# Substitutions in a nanobody against UPF0223 protein SMU_1141c

The target is UPF0223 protein SMU_1141c: MTKNYAYPLDLSWSTEEITSVLSFLNLVEKAYENRVEAALLLKSYQNYKTIVSSKLQEKQIDRNFERVSGYSTYRAVQAAKAKEKGFISLEN

The starting binder is a nanobody, numbered sequentially along its chain: QVQLQESGGGLVQPGGSLRLSCAASGFTSKTGLMSWVRQAPGEGREWVSDIISVVGLRYYADSVKGRFTIARDNVKNTLYLLMDSLKSDDTAVYYCARKSAARFLSDEYDYWGQGTQVTVSS

Structure prediction before any mutation:
Amino acid sequence: MTKNYAYPLDLSWSTEEITSVLSFLNLVEKAYENRVEAALLLKSYQNYKTIVSSKLQEKQIDRNFERVSGYSTYRAVQAAKAKEKGFISLEN
Amino acid sequence: QVQLQESGGGLVQPGGSLRLSCAASGFTSKTGLMSWVRQAPGEGREWVSDIISVVGLRYYADSVKGRFTIARDNVKNTLYLLMDSLKSDDTAVYYCARKSAARFLSDEYDYWGQGTQVTVSS
Repeated sequence: MTKNYAYPLDLSWSTEEITSVLSFLNLVEKAYENRVEAALLLKSYQNYKTIVSSKLQEKQIDRNFERVSGYSTYRAVQAAKAKEKGFISLEN
Repeated sequence: QVQLQESGGGLVQPGGSLRLSCAASGFTSKTGLMSWVRQAPGEGREWVSDIISVVGLRYYADSVKGRFTIARDNVKNTLYLLMDSLKSDDTAVYYCARKSAARFLSDEYDYWGQGTQVTVSS
């Protein structure tokens, strides 16, 4: 089964890299909808940043995620950095 | 409860077009993957297309590349498959399916629709 990328993002991502990006975005979603461990979100964010190698790509993903979900990756990461240990919970 | 319901199938001549719809309700997460999967008579299931809306990625099987377009309307919570230049080999039951981000690499989908029949025949 061969998957064909049709979107203008960098097409070099493996399926494992896509899963890592989705895992980070899922934790941001949890931060808004319930709560998430700050350390877990920050670890996932570091991995996300290694995969999303250009600022253009990052802005495109973050903007599309916010358009679809209403949630800000920036706010979630900043809240997790300020908390360091324990849980964060965000409001829209 | 998540529910998926396909529509838009039918009988069409070779070279024709159809638009399939999948109405979705009960979603709690937006990071999931939506797919179209088809099953021709006497065949196994064949993956057709994926969409991951939150990152704007779309994938297609080689057999449909350039002819099919997957799309999602987040306001209506509806998944589409626009099928152009249809061939007899496209005859199948088409299913809409969803999997969570955690199960992205798995062959297992969390939810399936009931399917809609597409028949390409002269």

All structures and changes in binding described here are computed predictions, and none has been checked by experiment.

## 1. Thr31Asn + Val55Gly

In the binder's CDR1, Thr31 lies against target Leu25 and Asn26 and hydrogen-bonds to the latter, while Val55 in CDR2 touches target Leu22. With both replaced, the variant ranks worse than the starting design, which remains the incumbent. No reliable binding geometry emerges. Both substitutions remove nonpolar surface, a plausible cost that cannot be assigned to either alone.

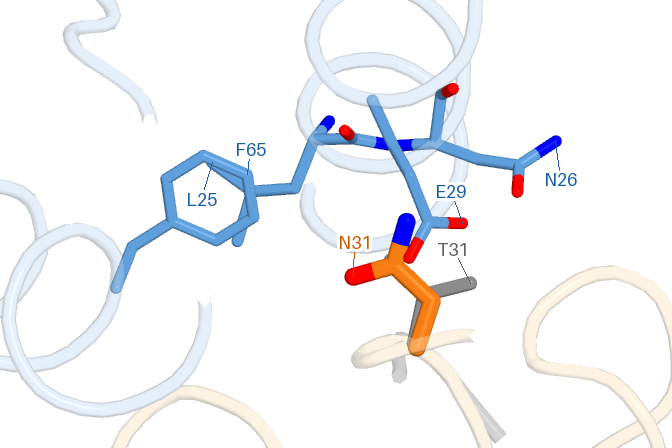
Thr31Asn is overlaid on the incumbent's pose, with the old side chain gray, the new one orange, and target Leu25, Asn26, Glu29 and Phe65 blue. Dashes in these pictures mark polar contacts in a single prediction; only those that persist from model to model count as bonds in the text.

## 2. Arg58Lys + Leu105Gly

Arg58 in CDR2 only grazes target Asn4, Tyr5 and Ala6, whereas Leu105 in CDR3 rests on target Thr15. Predicted affinity falls, and the variant cannot be placed with confidence. Lysine preserves the charge but glycine removes an entire side chain, so lost packing at position 105 is one possible explanation.

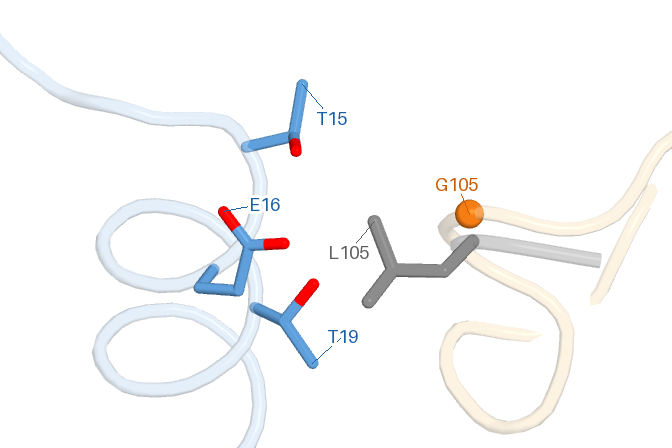
Leu105Gly is superimposed on the incumbent's pose near target Thr15, Glu16 and Thr19.

## 3. Ile52Phe

Phenylalanine replaces a CDR2 isoleucine that contacts target Leu22. The variant ranks worse, and its contacts are uncertain. Since both side chains are hydrophobic, shape probably matters here: a broad, rigid ring may fit poorly where a branched chain meets the leucine.

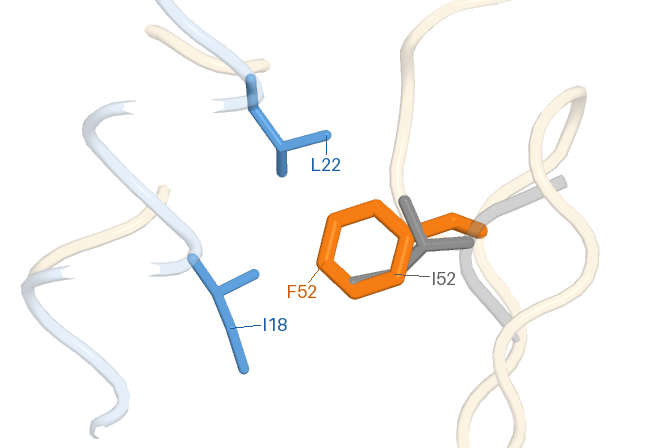
Ile52Phe is laid over the incumbent's pose beside target Ile18 and Leu22.

## 4. Ser29Glu + Phe104Trp

The binder's Ser29, in CDR1, hydrogen-bonds to target Glu29, and Phe104 in CDR3 covers target Thr15, Ile18 and Leu22. Together the substitutions lower predicted affinity and leave no dependable pose. The new glutamate could repel the target's, or tryptophan could be too large for that helical surface; the pair does not distinguish these possibilities.

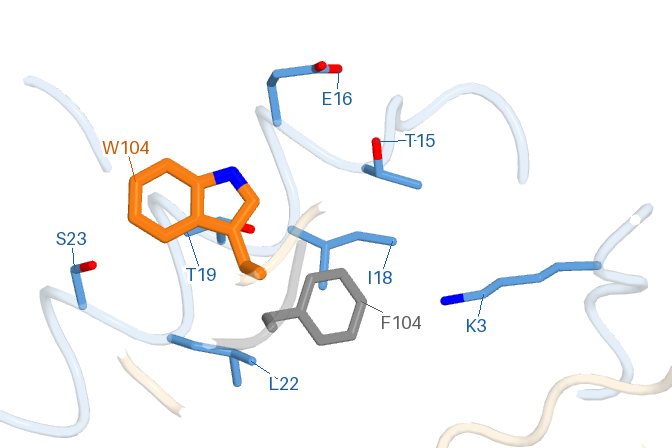
Phe104Trp is overlaid on the incumbent's pose, with target Thr15, Ile18, Thr19 and Leu22 nearby.

## 5. Lys30Tyr + Gly56Leu

Lys30 in CDR1 lies along target Val68 and Ser69, and its backbone hydrogen-bonds to target Glu29. Gly56 in CDR2 brushes target Tyr7 and Asn64. This variant ranks worse, with no well-defined interface. Tyrosine sacrifices a flexible, charged chain and leucine adds bulk where there was no side chain, either of which might disturb the fit.

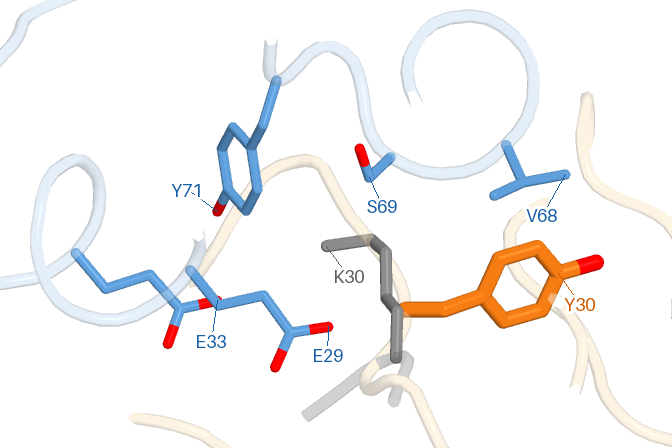
Lys30Tyr appears with target Glu29, Glu33, Val68, Ser69 and Tyr71.

## 6. Leu105Arg

Arginine takes the place of the CDR3 leucine resting on target Thr15. Predicted affinity falls. The arginine's position is unresolved, but a long, charged group is probably a poor substitute for compact nonpolar packing, a reading also consistent with the glycine in variant 2.

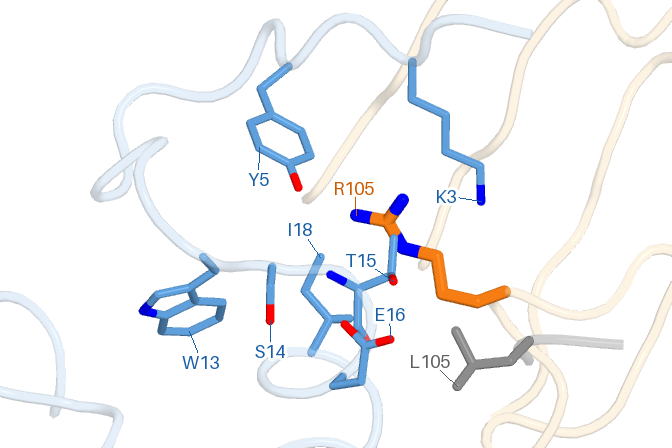
Leu105Arg is mapped onto the incumbent's pose near target Ser14, Thr15, Glu16 and Ile18.

## 7. Ser53Ile + Leu57Ile

Within CDR2, Ser53 makes a backbone hydrogen bond to target Asn64, and Leu57 touches target Ile18. The double substitution ranks worse and yields no trustworthy pose. Isoleucine branches close to the backbone, so adding two may strain the loop, although neither can be singled out.

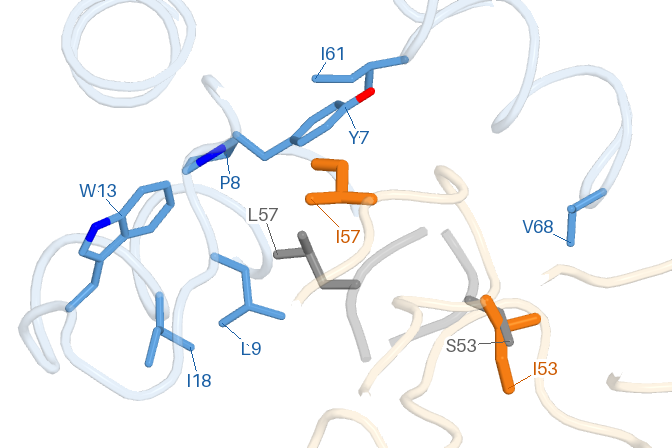
Ser53Ile + Leu57Ile is shown among target residues including Leu9, Ile18, Ile61 and Val68.

## 8. Val54Trp

Val54 in CDR2 sits among target Leu25, Phe65 and Val68, with its backbone hydrogen-bonded to target Asn64. With tryptophan here, predicted affinity falls. No convincing arrangement is found, and the likely difficulty is that the indole ring needs more room than this hydrophobic site offers.

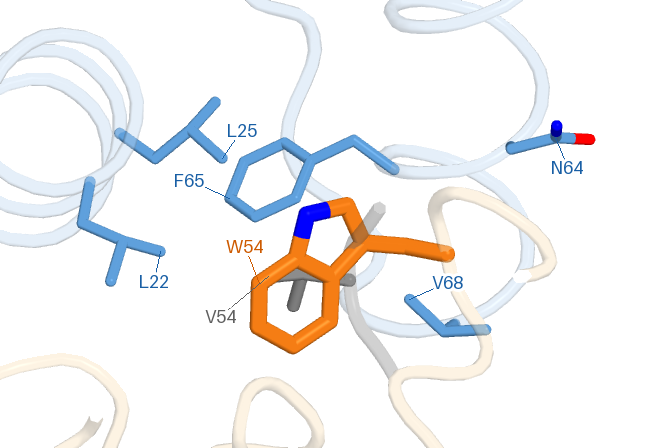
Val54Trp is drawn with target Leu22, Leu25, Asn64, Phe65 and Val68.

## 9. Val55Leu

This substitution lengthens the CDR2 side chain at position 55, which touches target Leu22, by one carbon. The variant ranks far better and becomes the incumbent. Leu55 keeps that contact and also reaches target Leu9. Its extra length probably buries more nonpolar surface without crowding the interface.

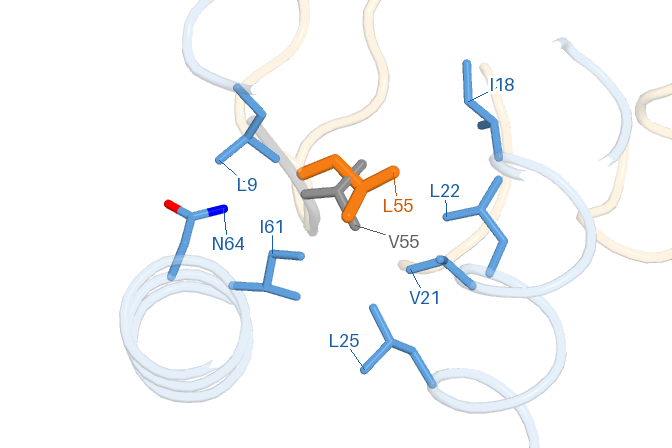
Val55Leu is seen with target residues including Leu9, Val21, Leu22 and Ile61.

## 10. Val54Pro + Gly56Pro

Prolines now flank the binder's Leu55. They replace Val54, which contacts target Leu25, Phe65 and Val68 and bonds through its backbone to Asn64, and Gly56, which skims that same asparagine. Predicted affinity falls sharply, and the pose becomes uncertain. Proline restricts backbone angles and lacks an amide hydrogen, so either substitution could upset the loop's shape or hydrogen bonding.

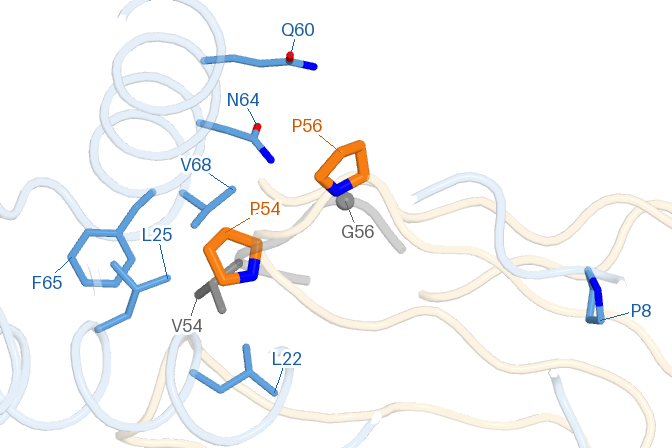
Val54Pro + Gly56Pro appears near target Leu25, Gln60, Asn64, Phe65 and Val68.

## 11. Arg58Lys

The binder's Arg58, in only glancing contact with target Tyr5, changes alone this time. The ranking is essentially unchanged, and the incumbent stays. Lys58 makes no persistent contact with the target. This tolerance points to Leu105Gly as the likelier cause of the loss in variant 2, though the background differs.

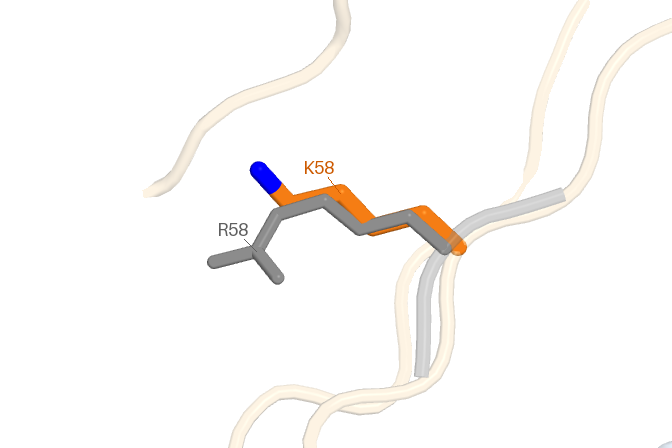
Arg58Lys is shown with no target residue close enough to draw.

## 12. Thr31Arg

Arginine replaces the CDR1 threonine that fits against target Leu25 and Asn26 and hydrogen-bonds to the asparagine. The result ranks far worse, with no credible pose. Threonine appears to sit close against the helix, where a long, charged side chain would be hard to accommodate.

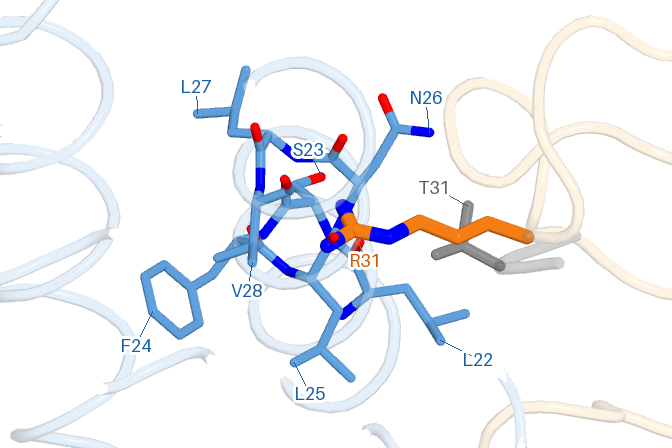
Thr31Arg is superimposed on the incumbent's pose beside target Leu22, Leu25 and Asn26.

## 13. Arg58Thr + Ala101Leu

The binder's Arg58 scarcely reaches target Tyr5, while Ala101 in CDR3 touches target Leu22. Predicted affinity rises, and both substitutions join Val55Leu in the incumbent.

Leu101 spreads across target Thr19, Leu22, Ser23 and Asn26, Thr58 has no stable target partner, and the binder's Leu57 gains a contact with target Leu11. Wider coverage of the helix is a plausible explanation, but neither substitution is tested alone, so the gain belongs to the pair.

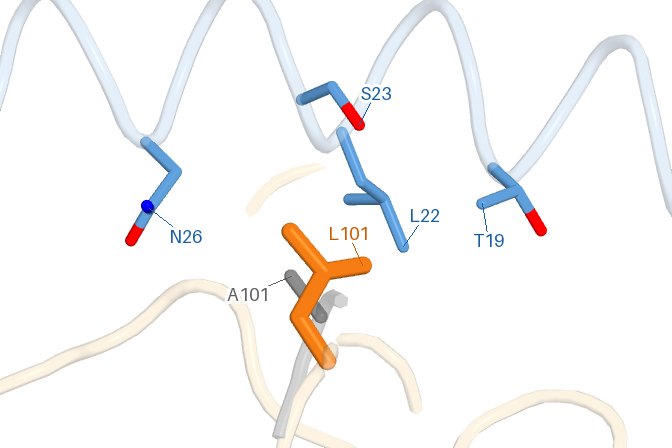
Ala101Leu is drawn alongside target Thr19, Leu22, Ser23 and Asn26.

## 14. Val54His + Leu57Val

In CDR2, Val54 contacts target Leu25, Phe65 and Val68 and holds its backbone bond to Asn64, while Leu57 lies against target Leu11. Replacing both makes the design rank far worse, and the new contacts cannot be established. Histidine may be too bulky or polar for its hydrophobic surroundings, and valine at position 57 may lack reach.

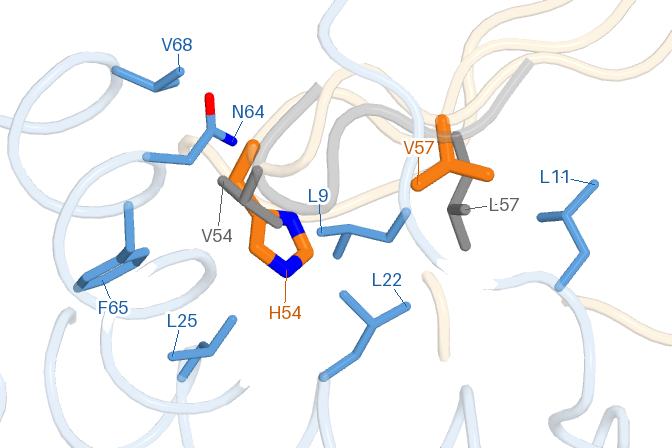
Val54His + Leu57Val is overlaid on the incumbent's pose near target Leu11, Leu25, Phe65 and Val68.

## 15. Ser53Phe

An aromatic ring is introduced at CDR2 Ser53, whose backbone hydrogen-bonds to target Asn64. Predicted affinity holds about level, and the substitution is not kept. Phe53 leans on target Val68 in place of that bond. Elsewhere, binder Asn74 gains a hydrogen bond to the backbone of target Val68, and binder Val54 loses contact with target Leu25. The gains and losses seem to cancel.

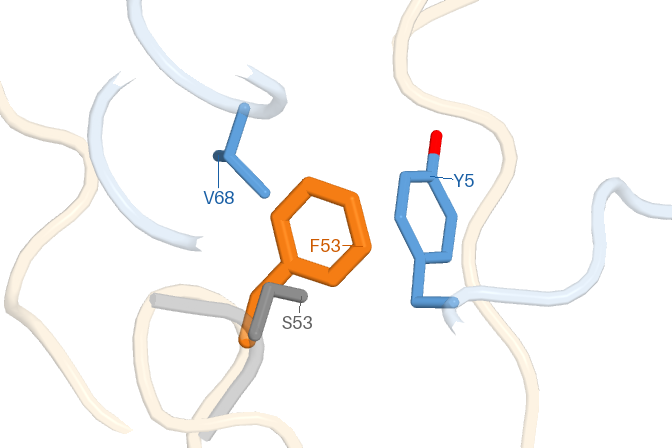
Ser53Phe appears with target Tyr5 and Val68.

## 16. Val54Ala

Alanine trims the CDR2 valine lodged among target Leu25, Phe65 and Val68 and linked by its backbone to Asn64. The variant ranks better and becomes the incumbent.

Ala54 retains only the backbone bond and the Phe65 contact. The pose shifts, with binder Thr31 gaining target Leu22 and binder Lys30 losing target Ser69. Reduced packing at position 54 does not itself explain the gain. A smaller residue may let the loops settle more favorably, which would agree with the losses in the variants carrying tryptophan and histidine there.

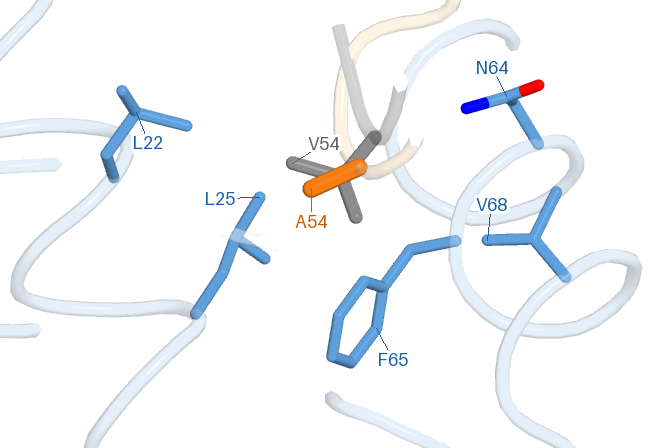
Val54Ala is shown beside target Leu22, Leu25, Asn64, Phe65 and Val68.

## 17. Thr31Ser + Leu57Trp

In the incumbent, Thr31 touches target Leu22, Leu25 and Asn26, and Leu57 now rests on target Leu9. Predicted affinity falls steeply when both are changed.

In a shifted pose, Ser31 hydrogen-bonds to target Glu29 and touches Phe65, while Trp57 meets target Trp13 and Ile18. Binder Asn74 gains target Val68, but binder Lys30 loses its hold on target Glu29 and Val68, and binder Leu101 leaves target Ser23. The new contacts apparently fail to compensate for those displaced, though either substitution could be responsible.

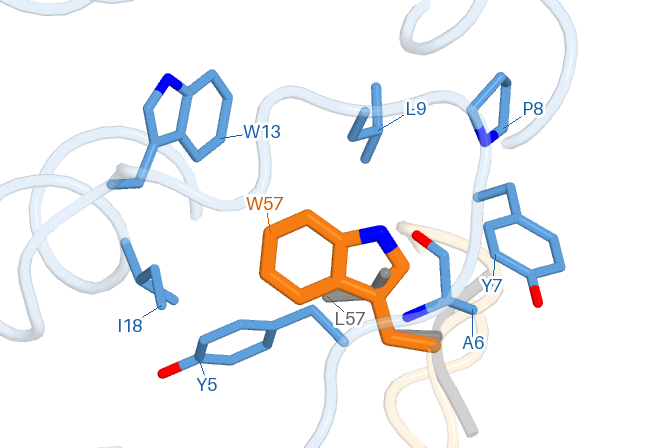
Leu57Trp is drawn among target residues including Tyr7, Leu9, Trp13 and Ile18.

## 18. Ile52Thr

The CDR2 isoleucine against target Leu22 becomes a smaller, more polar threonine. This variant ranks far worse and has no reliable pose. Taken with Ile52Phe, the result suggests that the position needs both nonpolar surface and a suitable aliphatic shape.

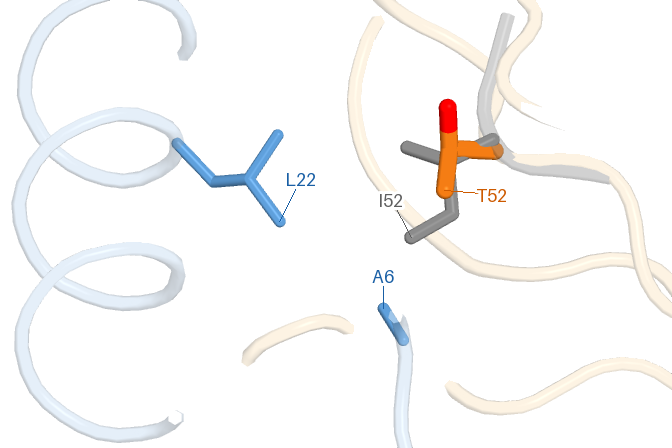
Ile52Thr is laid over the incumbent's pose near target Ala6 and Leu22.

## What the target wants from a binder

The best design is variant 16, which carries Val54Ala + Val55Leu + Arg58Thr + Ala101Leu. It ranks far better than the start, and its interface is predicted with moderate confidence.

Its sequence is: QVQLQESGGGLVQPGGSLRLSCAASGFTSKTGLMSWVRQAPGEGREWVSDIISALGLTYYADSVKGRFTIARDNVKNTLYLLMDSLKSDDTAVYYCARKSLARFLSDEYDYWGQGTQVTVSS

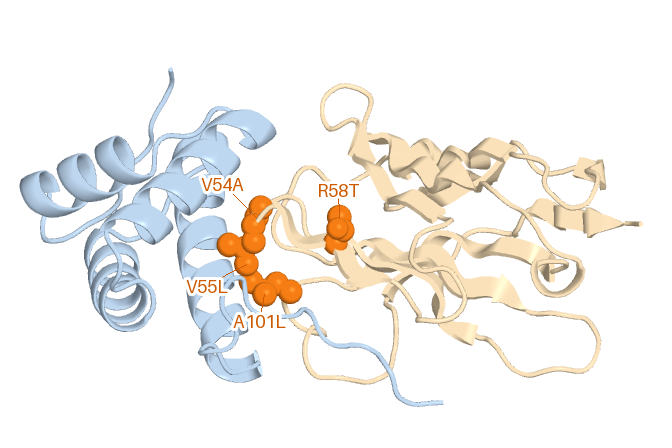
The final complex has the target in pale blue and the binder in pale orange, with side chains that differ from the start as orange spheres.

The predictions favor closely fitted nonpolar packing around target Leu22, where binder Thr31, Ile52, Leu55, Leu101 and Phe104 converge. Isoleucine is preferred at position 52 and leucine at 55, which in the final model also reaches target Val21 and Ile61. Leucine at 101 is supported only in combination with Thr58. Binder Phe104 and Leu105 extend the coverage to target Thr15, and binder Leu57 rests on target Leu9.

Compact residues are favored at two binder positions: threonine at 31, against target Leu25 and Asn26, and alanine at 54, against target Phe65. Hydrogen bonds border this core, running from binder Thr28 to target Glu33, from binder Ser29 and the Lys30 backbone to target Glu29, and from the backbone of binder Ser53 and Ala54 to target Asn64. Position 58 appears permissive, and 53 tolerates phenylalanine.

The predictions disfavor tryptophan at binder position 54, arginine at 31 or 105, and an aromatic or polar replacement at 52. Paired prolines in CDR2 also fare poorly. Added bulk seems useful only where it reaches more target surface while leaving the surrounding contacts in place.